The surface that this binder covers on its target, an L,D-TPase catalytic domain-containing protein, is a set of strands and adjoining loops. Proline, valine and leucine side chains form a nonpolar patch, and histidines and charged residues lie around it. The structures and binding effects described here are all computational predictions, with no experimental measurement behind them.

Target sequence: MTALEISISDQTLRVLENGVEQRNYPISSAKNGLGSEQGSFKTPTGNFIIAEKHGHDAPIHTIFKGRLPVGLWTVGEHCDDDLVTTRILWLDGQDADNTNTKARYIYIHGTNHEDKIGTPHSCGCIRMRNQDVIELFENITENTPVRISH

The starting binder, a minibinder of 83 residues: DEVEEALKKFEKLLFLLEAVKKSNLSKKEKKEIKEALLKLFFKTAYKYNSKNEKKFDEKDEDKEILKPLQKYFRKFFKVFREI

Predicted structure:
């Protein structure tokens, strides 16, 4: 059974099959640290599932707004905005203290700030390199368990 | 109705993309046309999102509206990739 483990201290997402790590990816979590409070811009911890997947077969660098594919980010083009790109894996909390995660729109997603991957720099979501999130997306299903810890 | 208008546009774009895939057009012509259709697809989605931004963030109704759209998005991108 596939499961995901995200280590905030390592800034790494690990893919497990039957408890054995098969691969890992560098990530970027929230700059503001860990927490579940609405509007805190922090990354929640605990147990989650992948509730929804969005962006099936979309071109790499597709920009999403409101989970709608609204454009393409041109690599190398100056953009200060924090874009949600390529794929969206929408988290839903399974613990009493993180049940609001989906309503906070906490995703695992691609980014226009691939240079920041490996350090905490997001506003709550888990950012991945665009090619990495494509690979992850293709190898997991809805209801895949996710654990996020320090 | 903005939702119905958007759905009709996405359905038309998908139909046109499928026609390009099935056509006798050259590889270059197919690429040019599918990229133009993709631009129209993004423009349609952008315009819809701009008009409905707060609605998507606040209500369970957003889920019901998004389901028909997600069907067309997934099909469109699959056909686009196959060309």
């Amino acid at each position: 059974m596939t499961a995901l483990e995200i280590s905030i201290s390592d800034q790494t997402l690990r893919v497990l099959e039957n408890g054995v790590e098969q691969r890992n990816y560098p990530i970027s979590s929230a700059k503001n640290g860990l927490g579940s409070e609405q509007g805190s811009f922090k990354t929640p911890t605990g147990n989650f599932i992948i509730a929804e997947k969005h962006g099936h077969d979309a071109p790499i660098h597709t920009i999403f707004k409101g989970r709608l594919p609204v454009g393409l980010w041109t690599v190398g083009e100056h953009c200060d905005d924090d874009l949600v790109t390529t794929r969206i894996l929408w988290l839903d909390g399974q613990d009493a203290d993180n049940t609001n995660t989906k309503a906070r729109y906490i995703y695992i997603h691609g980014t226009n700030h691939e240079d920041k991957i490996g350090t905490p720099h997001s506003c709550g979501c888990i950012r991945m390199r665009n090619q990495d999130v494509i690979e992850l997306f293709e190898n997991i299903t809805e209801n895949t368990p996710v654990r996020i810890s320090h | 109705d903005e939702v119905e208008e958007a759905l009709k546009k996405f359905e038309k774009l998908l139909f046109l993309l499928e026609a390009v895939k099935k056509s006798n057009l050259s590889k270059k012509e197919k690429k040019e046309i599918k990229e133009a259709l993709l631009k129209l697809f993004f423009k349609t989605a952008y315009k819809y999102n701009s008009k409905n931004e707060k609605k998507f963030d606040e209500k369970d109704e957003d889920k019901e509206i998004l389901k028909p759209l997600q069907k067309y998005f997934r099909k469109f991108f699959k056909v686009f990739r196959e060309i």

The binder's second helix lays F41, F42, A45 and Y46 over target P69 and V70, with N49 against target K65 and L68. Its third helix contributes F73 and F77, a hydrogen bond from Q70 to target H54, and a salt bridge from R81 to target D57. Mutations are always in the binder, and each mutant is compared with the template, the best design up to that point.

## Mutant 1: F56Y and R74L

As a variant of the template, F56Y with R74L is predicted to be a weaker binder. Y56 rests on target L68, which F56 only grazed, and L74 lies against target H56 as the arginine did. Elsewhere, binder D57 loses its backbone hydrogen bond to target Y105, and Q70 its packing against target H54. These losses may be the cause, but neither mutation can be singled out.

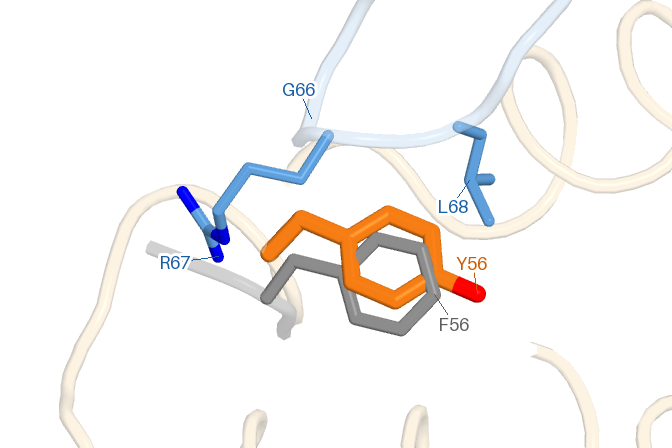
F56Y beside target G66, R67 and L68, with the old side chain gray, the new one orange and target residues blue. Only one of the repeated predictions is pictured each time, with dashes for its possible hydrogen bonds; only those that persist from model to model count as bonds in the text.

## Mutant 2: F73W

When introduced into this binder, F73W impairs predicted binding. Tryptophan covers target L68 and P69, as phenylalanine did, but the same contacts with target Y105 and H54 disappear. The larger ring may push the binder slightly out of position.

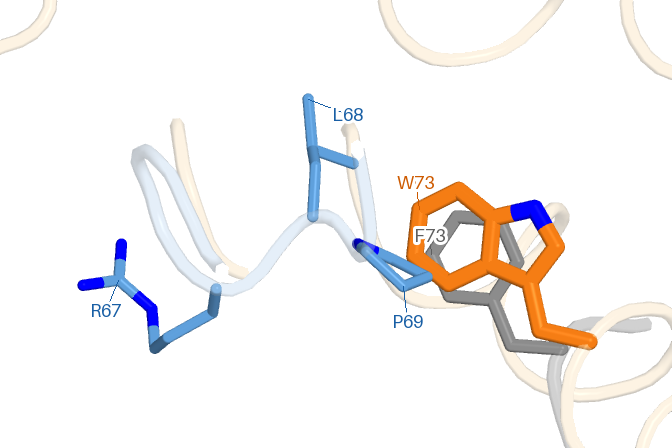
F73W with target R67, L68 and P69.

## Mutant 3: A45W and F73M

With A45W and F73M, the binder's modelled hold on the target loosens sharply. No reliable bound arrangement emerges, so the new contacts are unknown. A45 sat directly against target V70, and a tryptophan may not fit there, although F73M could also contribute.

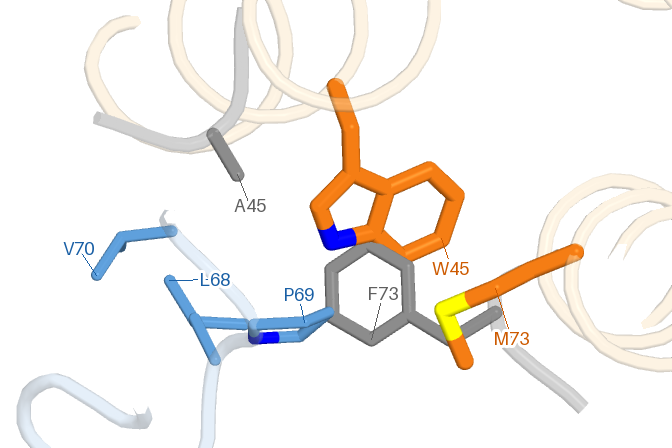
A45W and F73M with target L68, P69 and V70.

## Mutant 4: F56L and F73I

In a word, the prediction for F56L with F73I is neutral. L56 only brushes target R67 and L68, while I73 keeps target P69 but leaves L68. Binder Q70 trades its hydrogen bond to target H54 for one to the backbone of target R67. The pair is not retained.

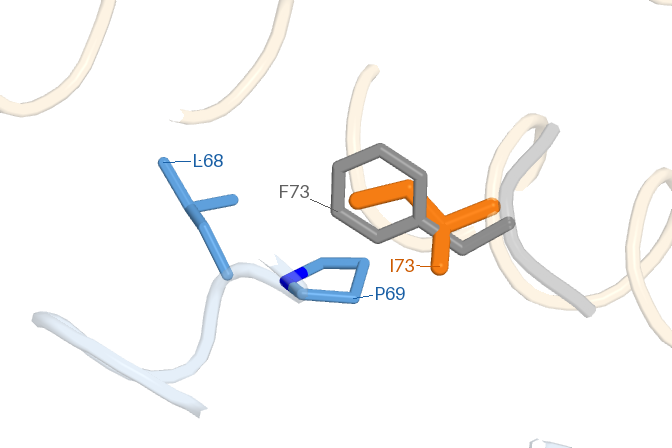
F73I with target L68 and P69.

## Mutant 5: A45S and D57E

Predicted binding with A45S and D57E holds. Serine exchanges alanine's packing on target V70 for a hydrogen bond to the backbone of target P69, while binder E57 lacks the aspartate's bond to target Y105. A small polar residue seems to fit at 45, though a gain and a loss could be cancelling. The template is unchanged.

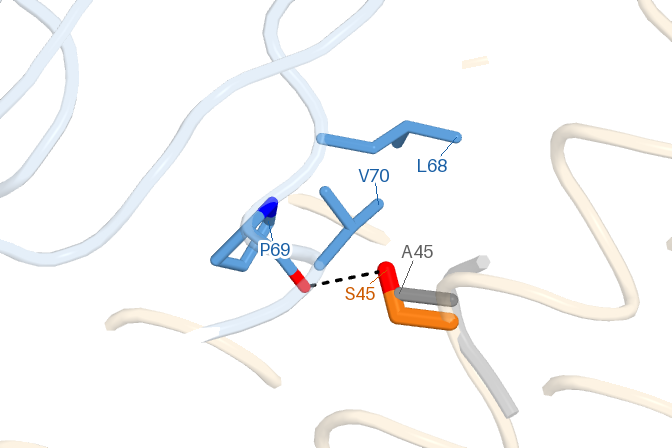
A45S with target L68, P69 and V70.

## Mutant 6: N49Y and R81K

As a variant of the template, N49Y with R81K is predicted to be a stronger binder. Asparagine reached target K65 and L68; tyrosine also covers G66, and its ring suits the hydrocarbon stretch of a lysine. K81 preserves the salt bridge to target D57. Binder Y46 and F56 gain packing on target K65 and G66 respectively, binder D62 pairs with target R67, and binder K63 no longer lies near the like-charged target K102. The wider coverage plausibly explains the gain, but the credit belongs to the pair, which enters the template.

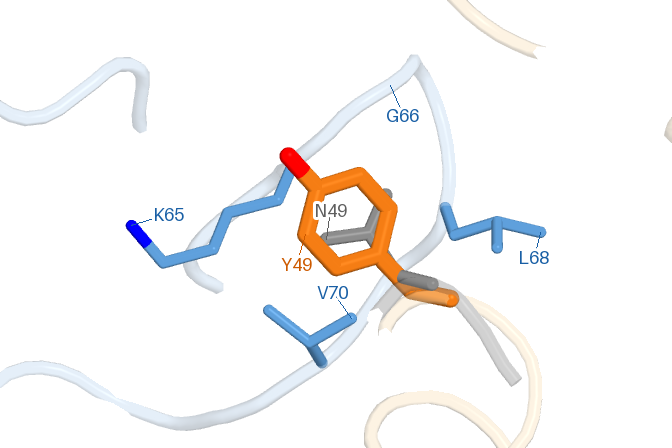
N49Y with target K65, G66, L68 and V70.

## Mutant 7: F56L

When introduced into this binder, F56L has little effect on predicted binding. Leucine keeps target L68, gives up G66 and makes a backbone hydrogen bond to R67. Binder Y46 leaves target K65, and the salt bridge from binder D62 goes too. Position 56 apparently needs no ring, but F56 stays.

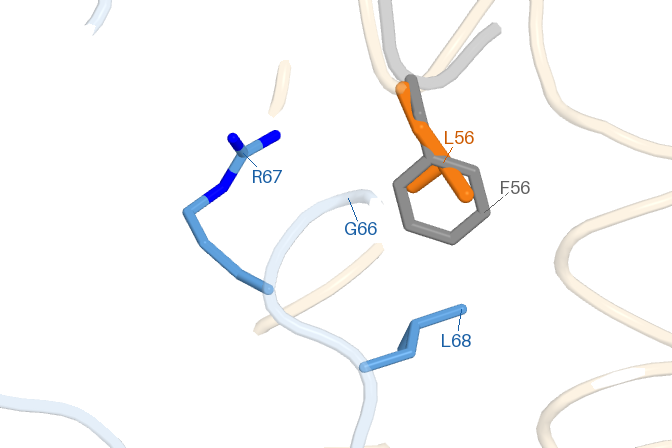
F56L with target G66, R67 and L68.

## Mutant 8: L38I and F41L

With L38I and F41L, the modelled hold is essentially unchanged. I38 settles on target P59, which leucine scarcely reached, while L41 largely withdraws from target P69. One nonpolar contact may compensate for the other, and neither mutation is kept.

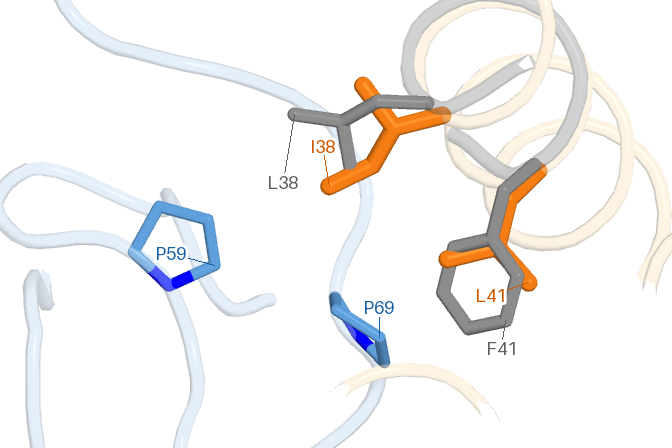
L38I and F41L with target P59 and P69.

## Mutant 9: Y46L and F56M

The computed verdict on Y46L with F56M is neutral. L46 retains target V70 but loses K65, and methionine covers target G66 and L68 as phenylalanine did. Nonpolar bulk seems sufficient at both positions, and the template stands.

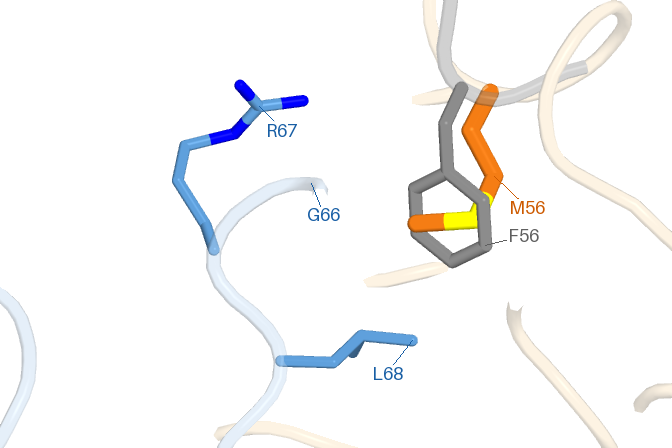
F56M with target G66, R67 and L68.

## Mutant 10: F73I

Predicted binding with F73I improves. Isoleucine stays on target P69 and releases L68, which now meets binder A45 and loses binder F56. A compact side chain may let the helices seat better, consistent with the poorer result for tryptophan. The same mutation brought no gain alongside F56L in the starting binder, so its benefit appears to depend on context. I73 joins the template.

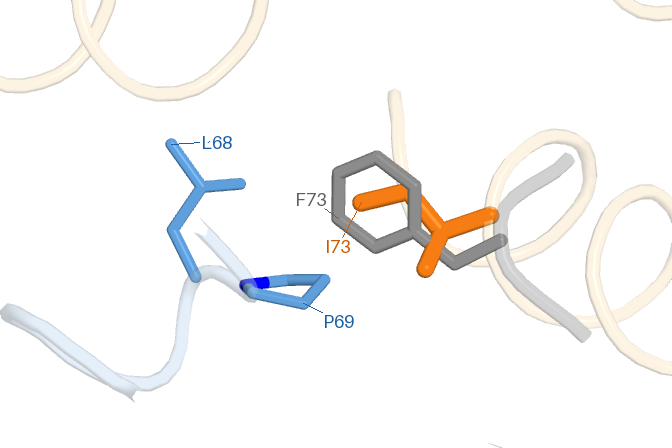
F73I with target L68 and P69.

## Mutant 11: I33K

As a variant of the template, I33K is predicted to be about equally effective. Neither residue makes lasting contact with the target, so the new charge has no evident partner there. It is not adopted.

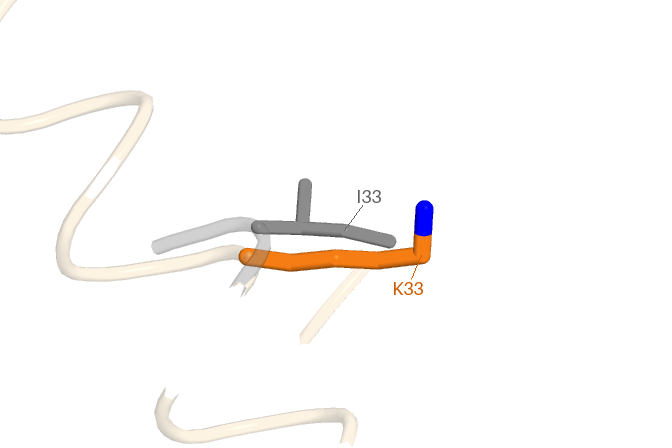
I33K, with no target residue close enough to be drawn.

## Mutant 12: F10Y and E58G

When introduced together, F10Y and E58G impair predicted binding. Position 10 remains off the interface, while G58 makes a backbone hydrogen bond to target Y105, which glutamate only skimmed. Despite this and other new contacts, binder F41 leaves target P69 and A45 leaves target L68 and V70. Losing this central packing may outweigh the gains.

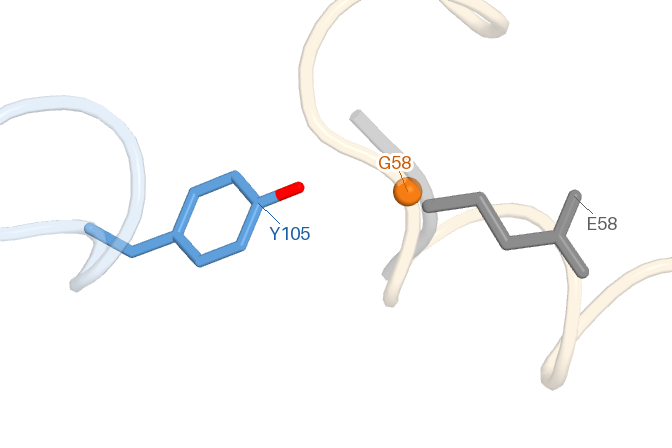
E58G with target Y105.

## Mutant 13: F41Y and K59S

With F41Y and K59S, the modelled hold stays about the same. Y41 keeps the packing on target P69 and adds a hydrogen bond to its backbone. S59 nestles against target W90 and Y105, with a backbone hydrogen bond to the latter, which lysine hardly reached. New hydrogen bonds must repay the cost of displacing water, perhaps explaining why these bring no advance. Neither mutation is retained.

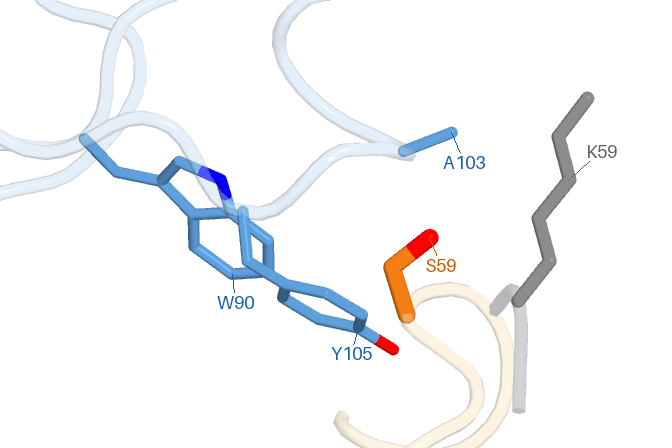
K59S with target W90, A103 and Y105.

## Mutant 14: F10Y

In a word, the prediction for F10Y alone is worse. Neither ring makes steady contact with the target, yet binder A45, Y46 and F56 lose contacts with target L68, K65 and R67 respectively. The added hydroxyl may disturb packing among the binder's own helices. This mutation could also account for the decline in mutant 12, leaving the effect of E58G uncertain.

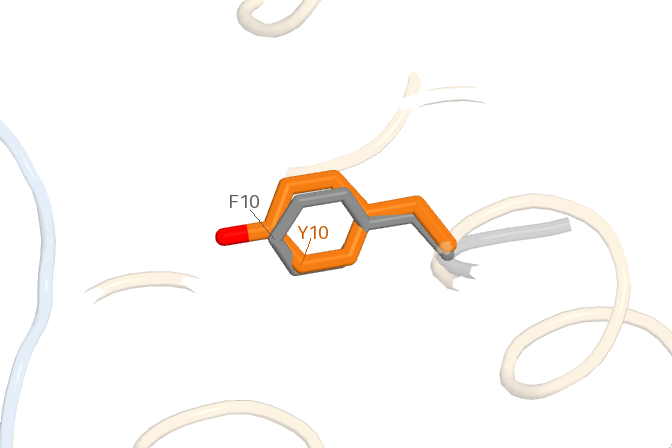
F10Y, with no target residue close enough to be drawn.

## Mutant 15: K81L

Predicted binding with K81L worsens. Lysine both lay against target D57 and formed a salt bridge with it; leucine is uncharged and almost out of reach. Since arginine also made this bridge, positive charge is probably what the position needs.

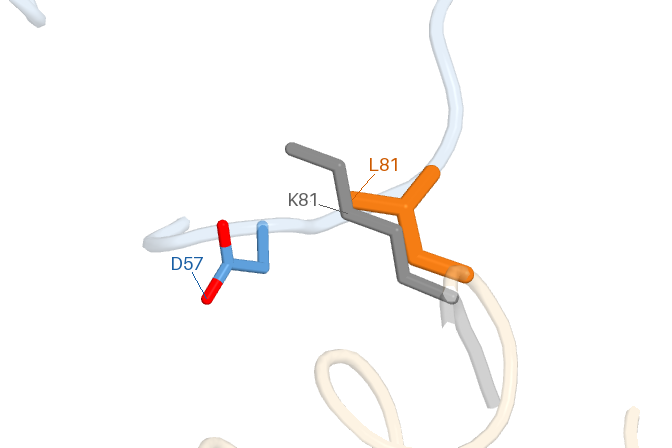
K81L with target D57.

## Mutant 16: L69W and K78H

As a variant of the template, L69W with K78H is predicted to bind more weakly. W69 reaches target L68, where leucine had no stable contact, and H78 hydrogen-bonds to target D57, which lysine only grazed. However, binder F41 and A45 lose their packing on the nonpolar patch. The new contacts may come at the expense of the central fit, though the two mutations cannot be separated.

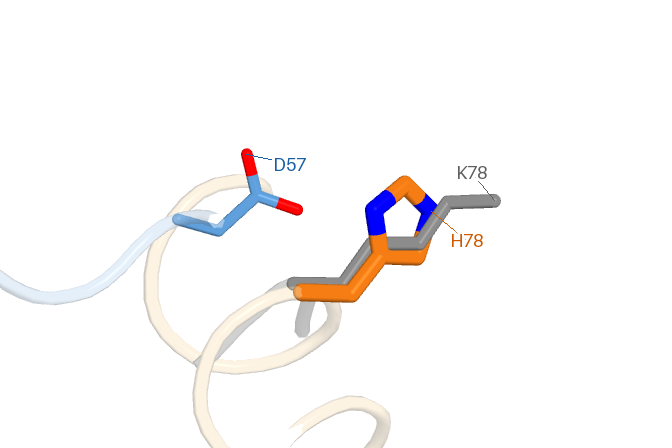
K78H with target D57.

## Mutant 17: K78R

When introduced into this binder, K78R leaves predicted binding much as it was. Arginine, like lysine, makes only marginal contact with target D57, so the exchange preserves the charge without adding a salt bridge. K78 stays.

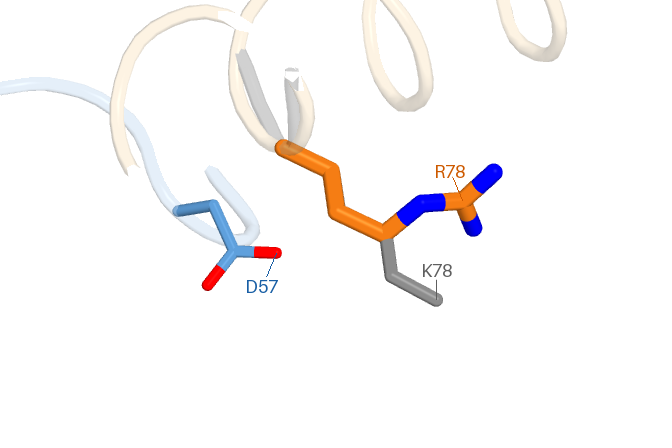
K78R with target D57.

## Mutant 18: F80I

With F80I, the modelled hold is about the same. Phenylalanine only brushed target P59, and isoleucine has no steady contact, so there seems little to lose. The template keeps F80.

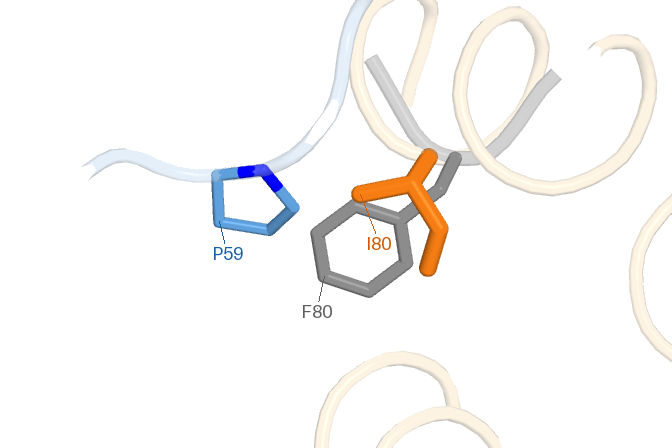
F80I with target P59.

## The resulting design

The best design overall is mutant 10, which carries N49Y, F73I and R81K. It is predicted to bind better than the starting binder, and its interface is modelled with confidence.

Final sequence: DEVEEALKKFEKLLFLLEAVKKSNLSKKEKKEIKEALLKLFFKTAYKYYSKNEKKFDEKDEDKEILKPLQKYIRKFFKVFKEI

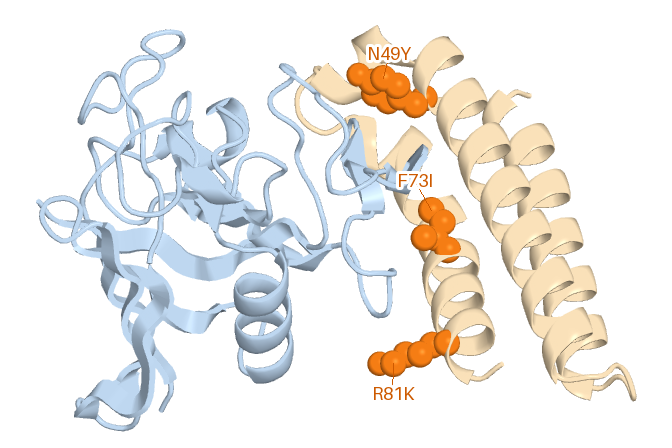
The whole final complex, with the target pale blue, the binder pale orange and the side chains that differ from the start as orange spheres.

The predictions favor nonpolar cover over target L68, P69 and V70, supplied by binder F41, F42, A45, Y46 and I73, with F77 extending to target P59. F42 and F77 make broad contacts but were never varied. Size appears to matter most at 45, where small residues fit, and at 73, where isoleucine does best in the later template. Positions 41, 46 and 56 accept other largely nonpolar side chains.

Around this patch, the predictions favor a positive charge at binder 81 facing target D57 and, as tested together with K81, a tyrosine at 49 against target K65. They disfavor tryptophan at 73 and probably at 45, leucine at 81, tyrosine at 10 despite its distance from the target, and new peripheral contacts that come with a loss of central packing.